# Tuning an antibody Fv against L-rhamnose 1-epimerase

The surface covered by this antibody Fv is a mostly helical patch of a bacterial L-rhamnose 1-epimerase, where a loop tryptophan and a proline lie near a stretch rich in arginine and lysine.

Target sequence: MKRVGSITGIKSDKIEYYKKLHAKAWPGVLKKLKECNIRNYSIYLQKIENKHYLFSYFEYTGVDFDKDMKKMAADRITKRWWKETDPTQNPLPEAASKKQVWTNMEEVFHTN

Starting design: VH: EVQLVQSGAEVKKPGSSVKVSCKASGGTSSHYSINWVRQAPGQGLEWMGGINLLKGTPNYAQKFQGRVTITADESTSTAYMELSSLRSEDTAVYFCARRDFTTTDVLDIWGQGTMVTVSS VL: QSVLTQPPSASGTPGLRVTISCSGSSSNFGDYSVNWYQHLPGTAPKLLIHSDDERASGVPDRFSGSKSGTSASLAISGLQSEDEADYYCAADDITGDYTVFGGGTKLTVL

Computed backbone of the complex, before any changes:
Amino acid sequence: MKRVGSITGIKSDKIEYYKKLHAKAWPGVLKKLKECNIRNYSIYLQKIENKHYLFSYFEYTGVDFDKDMKKMAADRITKRWWKETDPTQNPLPEAASKKQVWTNMEEVFHTN
Amino acid sequence: EVQLVQSGAEVKKPGSSVKVSCKASGGTSSHYSINWVRQAPGQGLEWMGGINLLKGTPNYAQKFQGRVTITADESTSTAYMELSSLRSEDTAVYFCARRDFTTTDVLDIWGQGTMVTVSS
Amino acid sequence: QSVLTQPPSASGTPGLRVTISCSGSSSNFGDYSVNWYQHLPGTAPKLLIHSDDERASGVPDRFSGSKSGTSASLAISGLQSEDEADYYCAADDITGDYTVFGGGTKLTVL
Repeated sequence: MKRVGSITGIKSDKIEYYKKLHAKAWPGVLKKLKECNIRNYSIYLQKIENKHYLFSYFEYTGVDFDKDMKKMAADRITKRWWKETDPTQNPLPEAASKKQVWTNMEEVFHTN
Repeated sequence: EVQLVQSGAEVKKPGSSVKVSCKASGGTSSHYSINWVRQAPGQGLEWMGGINLLKGTPNYAQKFQGRVTITADESTSTAYMELSSLRSEDTAVYFCARRDFTTTDVLDIWGQGTMVTVSS
Repeated sequence: QSVLTQPPSASGTPGLRVTISCSGSSSNFGDYSVNWYQHLPGTAPKLLIHSDDERASGVPDRFSGSKSGTSASLAISGLQSEDEADYYCAADDITGDYTVFGGGTKLTVL
């Protein structure tokens, strides 16, 4: 099992739209997450100084993470979802240089 | 259950305009688009354009750009298609159809059609 | 302008199988989602197949779809007289904001 914690920025004027999208997350997106062995997916919002950030956590229970992420990236409904969410976010510099949205964080503690 | 109900048949003169309505009943989500497809006599189905209800933005087929205006009124769950500068070639049945972004992302639910006749 | 080409007509015998083709003119046709509709004049079109090969809810399993390269196909097995209709392929661009229909195929049974 793999645990993934990540961070990205969010545009302040897009926060309410982002919340609206996730208040009724699409069945097709949720189905694909499950098919790709992702569970316990949470996204948290926090203001730090004068900027807003999203923190996410999920657990991966599959055997080939890269293969499952490629399967997710090929999914039509998931691509449609990202078309709505990507414009709301402000990737950190490292993620932006790799054309990614989320920056993975180092796990420093875990307990069962 | 979502249903699309369109306004009634219209007879118009060349050079005028027509505005057809499409009312969605059932679901309350705005996570879909309403699209307009017409069929002239002896012709196939032709996509004219659509409006994304999540963003409120329309997209138009190039053939109709400048003549078609697609709008929506969220408070009444109604989309509208207005076609201007009507010609006899615009005589057709006009359908609205829903694209539900959340499941299949396809035109899955269709209105009953509205006959528009353009004649002198 | 993307163009979807269908034969203008097809015919089949009750109980047998018929196939209706749909050819795309774009080299990236494989990236598009292909859908199939049944249309009886005087009624609304009915979705049969979406996402290239997925049957819509309530559609009999004698209807099937496929896509390969720049071509897509609708097959109807166990052909019945009520299958006599116009059939349209449609392709949605990758964003889902634009749709194009093929010219349609008039299917005659017997």

Antibody residues are marked VH or VL and numbered sequentially along each chain; unmarked residues belong to the target. Every structure is a prediction, and every change in binding is computed from such structures rather than measured. Each round is compared with the parent sequence, the best design up to that point.

## 1. VH H31I

In CDR-H1, VH H31 lies against W26 and hydrogen-bonds to it. What happens with isoleucine in its place?

Predicted affinity decreases, and the parent sequence stays. The variant cannot be placed reliably on the target, but isoleucine has neither a ring nor a polar group, so it probably makes a poorer partner for W26.

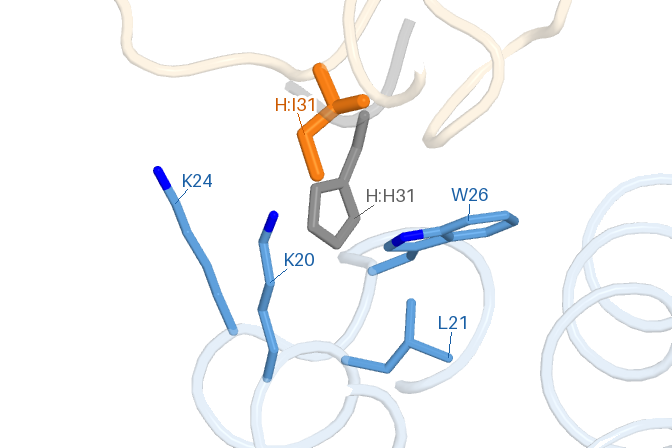
VH H31I near K20, L21, K24 and W26, with the old side chain gray, the new one orange and target residues blue. These views use one predicted model apiece and draw its polar contacts as dashes; the text counts only contacts that most of the models share.

## 2. VH T102M

VH T102 in CDR-H3 rests on W26 and forms a backbone-to-backbone hydrogen bond with G28. How does methionine fare here?

It scores far below the parent sequence and is dropped. Its binding geometry is uncertain, though a long side chain may fit badly where two backbones approach so closely.

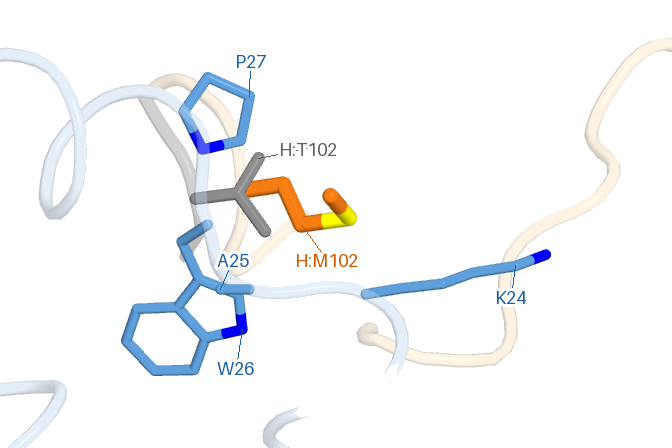
VH T102M beside K24, A25, W26 and P27.

## 3. VH T28W + VH F101M

VH T28 in CDR-H1 grazes K24, while VH F101 in CDR-H3 contacts both W26 and R80. What follows from adding one aromatic side chain and removing another?

The pair is predicted to diminish binding sharply and is discarded. No dependable structure emerges. Losing a ring suited to both tryptophan and arginine is a plausible cost, but the bulky VH W28 could also be responsible.

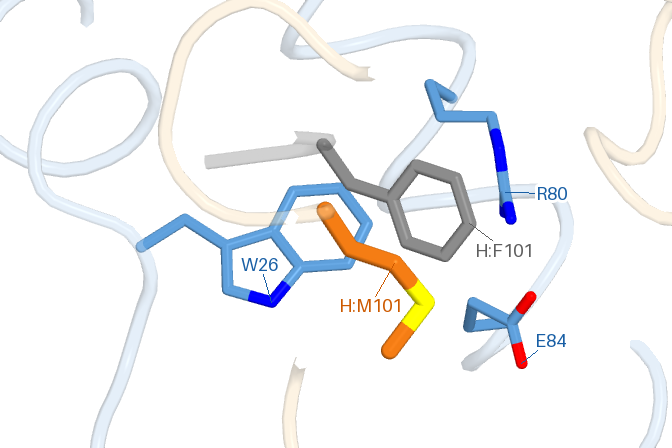
VH F101M with W26, R80 and E84.

## 4. VH D105G

VH D105 in CDR-H3 sits against R76 and forms a salt bridge with it. What does removing its side chain do?

Predicted binding weakens, so the aspartate remains. The new contacts are uncertain, but glycine cannot offer the negative charge that complements R76, which likely explains the decline.

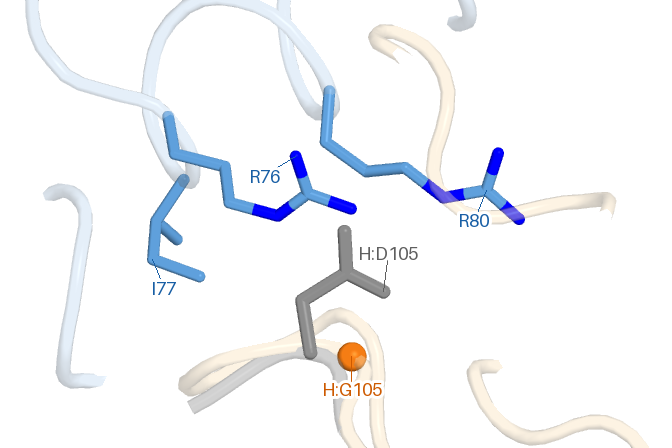
VH D105G laid onto the parent's pose, with R76, I77 and R80.

## 5. VL D97G

VL D97 in CDR-L3 only brushes R80 and K83. How does glycine compare?

Predicted affinity decreases steeply, and the mutation is rejected. Without a trustworthy pose, the cause is conjecture: the acid may attract these basic residues from a distance, or glycine may loosen the loop.

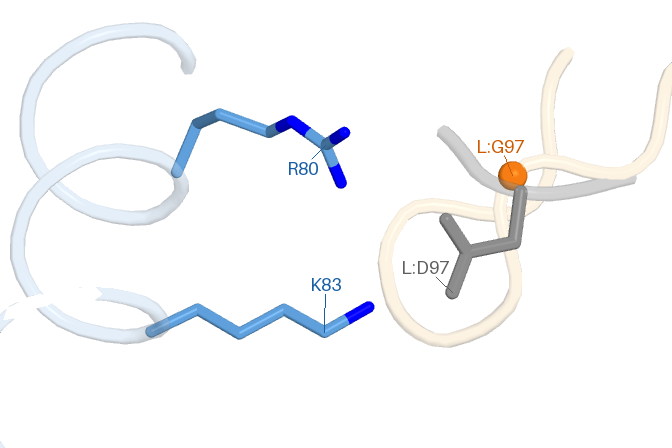
VL D97G laid onto the parent's pose, with R80 and K83.

## 6. VL D93Y

VL D93 in CDR-L3 makes a backbone hydrogen bond with R76. What is the effect of tyrosine?

The mutation is predicted to boost binding and enters the parent sequence. VL Y93 hardly reaches R76, but its neighbors engage: VL D92 gains a backbone hydrogen bond to R76, and VL I94 settles against R76 and R80. VL S33 loses its packing against R76. The benefit appears indirect, perhaps through a reshaped loop.

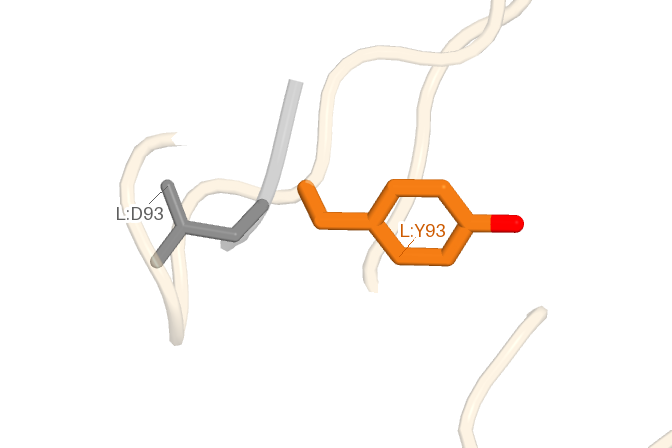
VL D93Y, with no target residue near enough to draw.

## 7. VL I94L

VL I94 in CDR-L3 now leans on R76 and R80, with a backbone hydrogen bond to K83. How does its isomer leucine perform?

It scores above the parent sequence and is carried forward. VL L94 lies against K79, R80 and K83, and VH S30 gains a hydrogen bond to K20. Branching farther from the backbone may help leucine cover the hydrocarbon stems of these basic side chains.

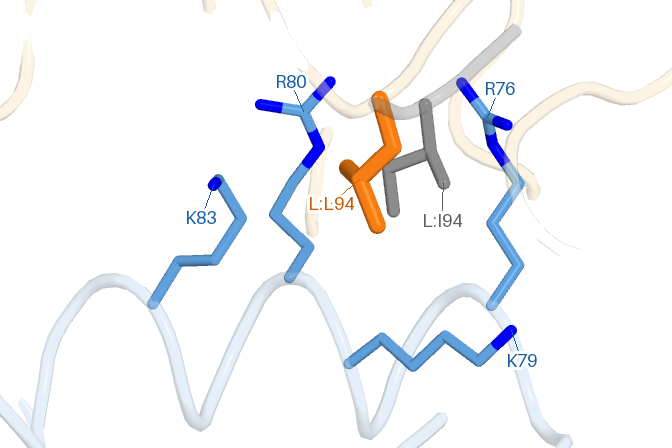
VL I94L among R76, K79, R80 and K83.

## 8. VH L54I + VL D31W

VH L54 in CDR-H2 contacts Y17, L21 and E84, and VL D31 in CDR-L1 skims R76. What comes of changing both?

Predicted affinity falls a long way, and neither mutation is kept. The complex cannot be modelled with confidence. Altered branching, added bulk or the loss of an acid near R76 could each contribute.

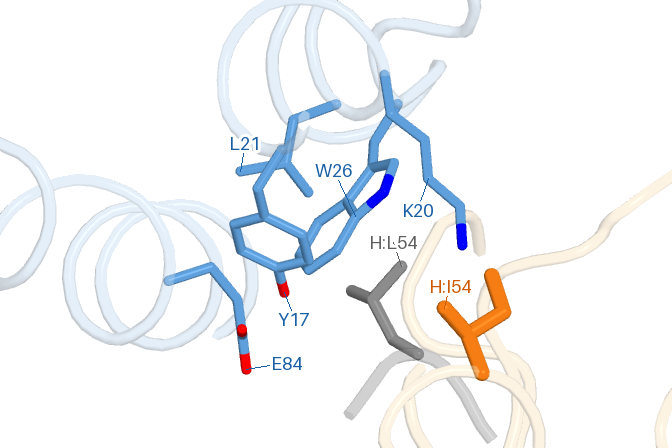
VH L54I laid onto the parent's pose, with Y17, K20, L21, W26 and E84.

## 9. VL Y32G + VL T95D

VL Y32 in CDR-L1 has only a glancing contact with R76, and VL T95 in CDR-L3 now has no consistent target partner. What do glycine and aspartate bring?

Predicted affinity increases, and both join the parent sequence. Neither new residue holds a steady contact. Meanwhile VH S30 loses its bond to K20, and VH H31 and VH L54 lose their packing against L21. The contacts do not explain the gain; extra negative charge near a basic surface is one possibility, but neither mutation is tested alone.

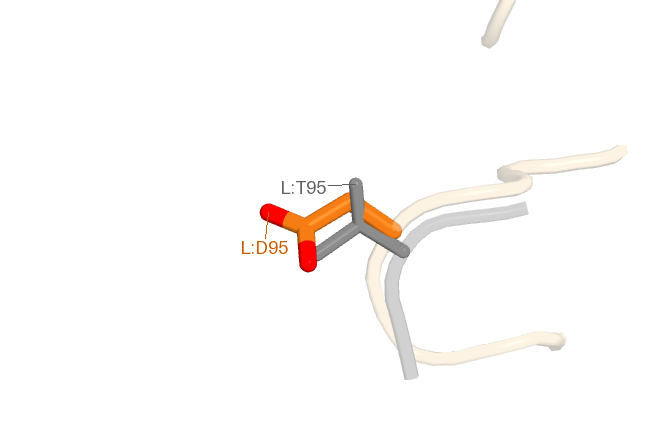
VL T95D, with no target residue close enough to show.

## 10. VH R99L

VH R99 in CDR-H3 holds a positive charge close to R76 and R80. What if neutral leucine replaces it?

The variant scores far below the parent sequence and is set aside. VH L99 scarcely meets R80, and VL L94 loses its packing against K83. Despite the apparent repulsion, arginine may support the arrangement of the binding loops.

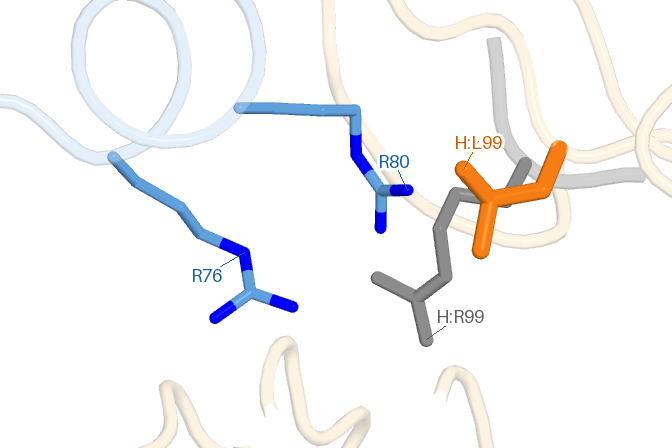
VH R99L near R76 and R80.

## 11. VH T102S

VH T102 still contacts W26 and bonds to the G28 backbone. How does serine, one methyl group smaller, compare?

It is predicted to diminish binding greatly, so threonine stays. Both contacts survive, leaving the drop unexplained. Since methionine also fares badly, threonine's compact, branched shape may be what fits the site or steadies CDR-H3.

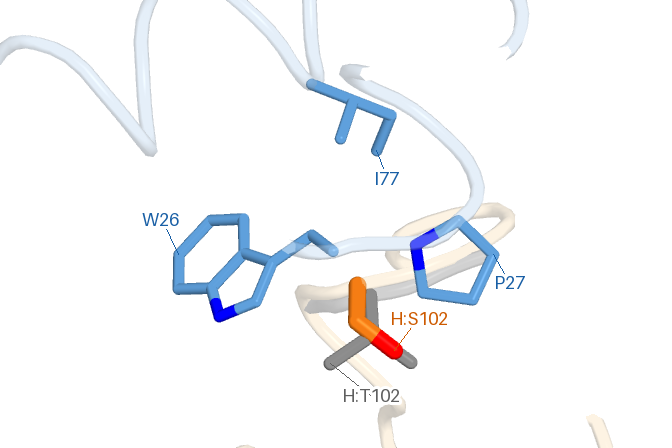
VH T102S with W26, P27 and I77.

## 12. VL D31Y + VL L94Q

VL D31 now forms a salt bridge with R76, and VL L94 covers K79, R80 and K83. What results from tyrosine and glutamine?

A large decrease in predicted affinity leaves the parent sequence unchanged. VL Y31 just reaches K79, VL Q94 has no lasting contact, and a salt bridge from VL D97 to R80 disappears. Lost charge pairing and lost nonpolar packing may both count, in unknown proportions.

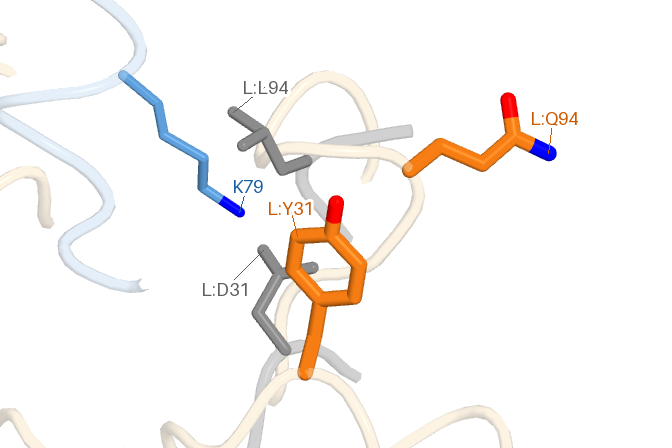
VL D31Y + VL L94Q near K79, with the parent laid onto the new pose.

## 13. VH T103I + VL Y93R

VH T103 in CDR-H3 rests against P27, while VL Y93 lightly touches R76. Where does this pair of mutations rank?

It scores far below the parent sequence and is not retained. VH I103 still meets P27, VL R93 remains marginal to R76, and VL L94 trades its packing against K83 for a backbone hydrogen bond. An added positive charge may suit this basic patch poorly, although isoleucine could share the cost.

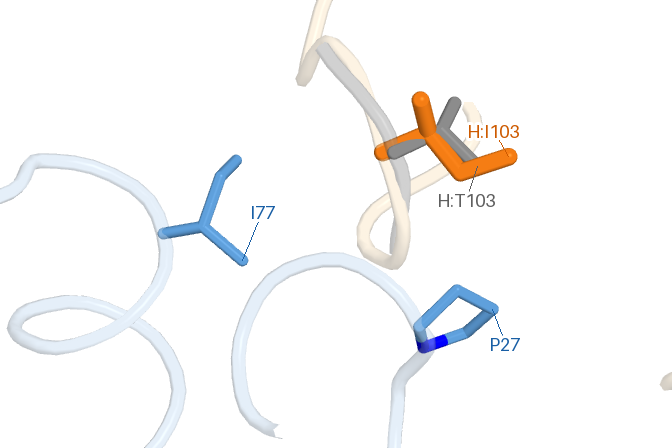
VH T103I beside P27 and I77.

## 14. VL Y93F

VL Y93 sits at the fringe of R76. What happens when phenylalanine keeps its ring but omits its hydroxyl?

Predicted affinity decreases sharply, and tyrosine is retained. VL F93 makes similarly faint contact with R76, so target contacts give no explanation. The ring alone seems insufficient; the hydroxyl may help organize the antibody's own loops.

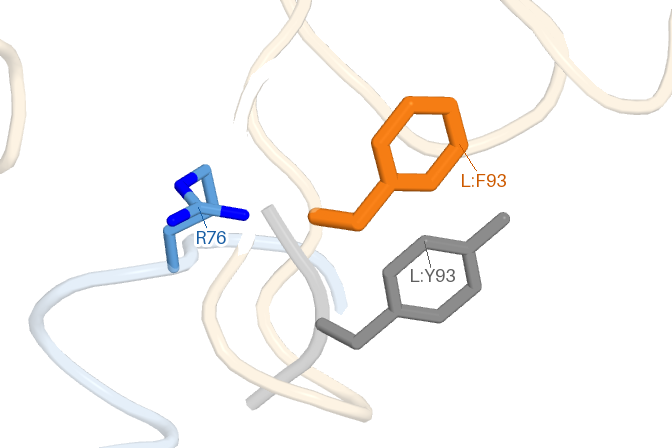
VL Y93F near R76.

## What this target wants from a binder

The best design carries VL Y32G + VL D93Y + VL I94L + VL T95D. It scores far above the starting design, and its interface is predicted with confidence.

Final design: VH: EVQLVQSGAEVKKPGSSVKVSCKASGGTSSHYSINWVRQAPGQGLEWMGGINLLKGTPNYAQKFQGRVTITADESTSTAYMELSSLRSEDTAVYFCARRDFTTTDVLDIWGQGTMVTVSS VL: QSVLTQPPSASGTPGLRVTISCSGSSSNFGDGSVNWYQHLPGTAPKLLIHSDDERASGVPDRFSGSKSGTSASLAISGLQSEDEADYYCAADYLDGDYTVFGGGTKLTVL

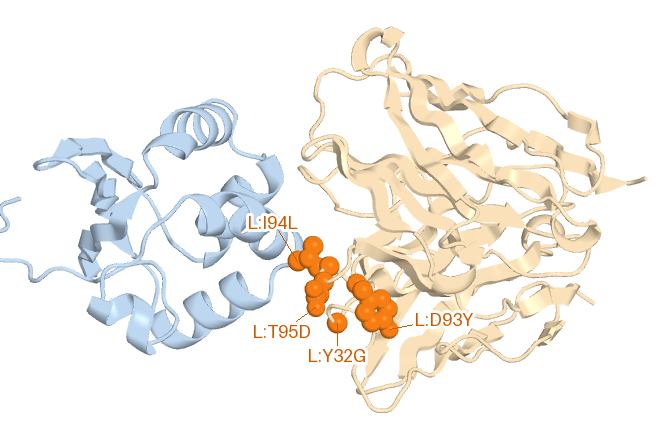
The final complex, with the target pale blue, the antibody pale orange and side chains that differ from the start as orange spheres.

Around W26, P27 and G28, the predictions favor a polar ring at VH H31 and threonine at VH T102. The aromatic VH F101 and compact VH T103 complete this patch, while VH L54 packs against E84 and VH K55 pairs with its charge, though none of these four is tested alone.

Along the basic helix, the predictions favor acids combined with nonpolar packing. VH D105 forms salt bridges with R76 and R80, VL D31 with R76, and VL D97 with R80, while VL L94 spans K79, R80 and K83. At the periphery, they favor VL Y93 and the combination of VL G32 with VL D95.

They disfavor turning the acids facing this helix into glycine, lengthening or trimming VH T102, and removing the hydroxyl of VL Y93. They also disfavor leucine in place of VH R99: a residue that looks mismatched or idle at the interface can still matter greatly to predicted binding.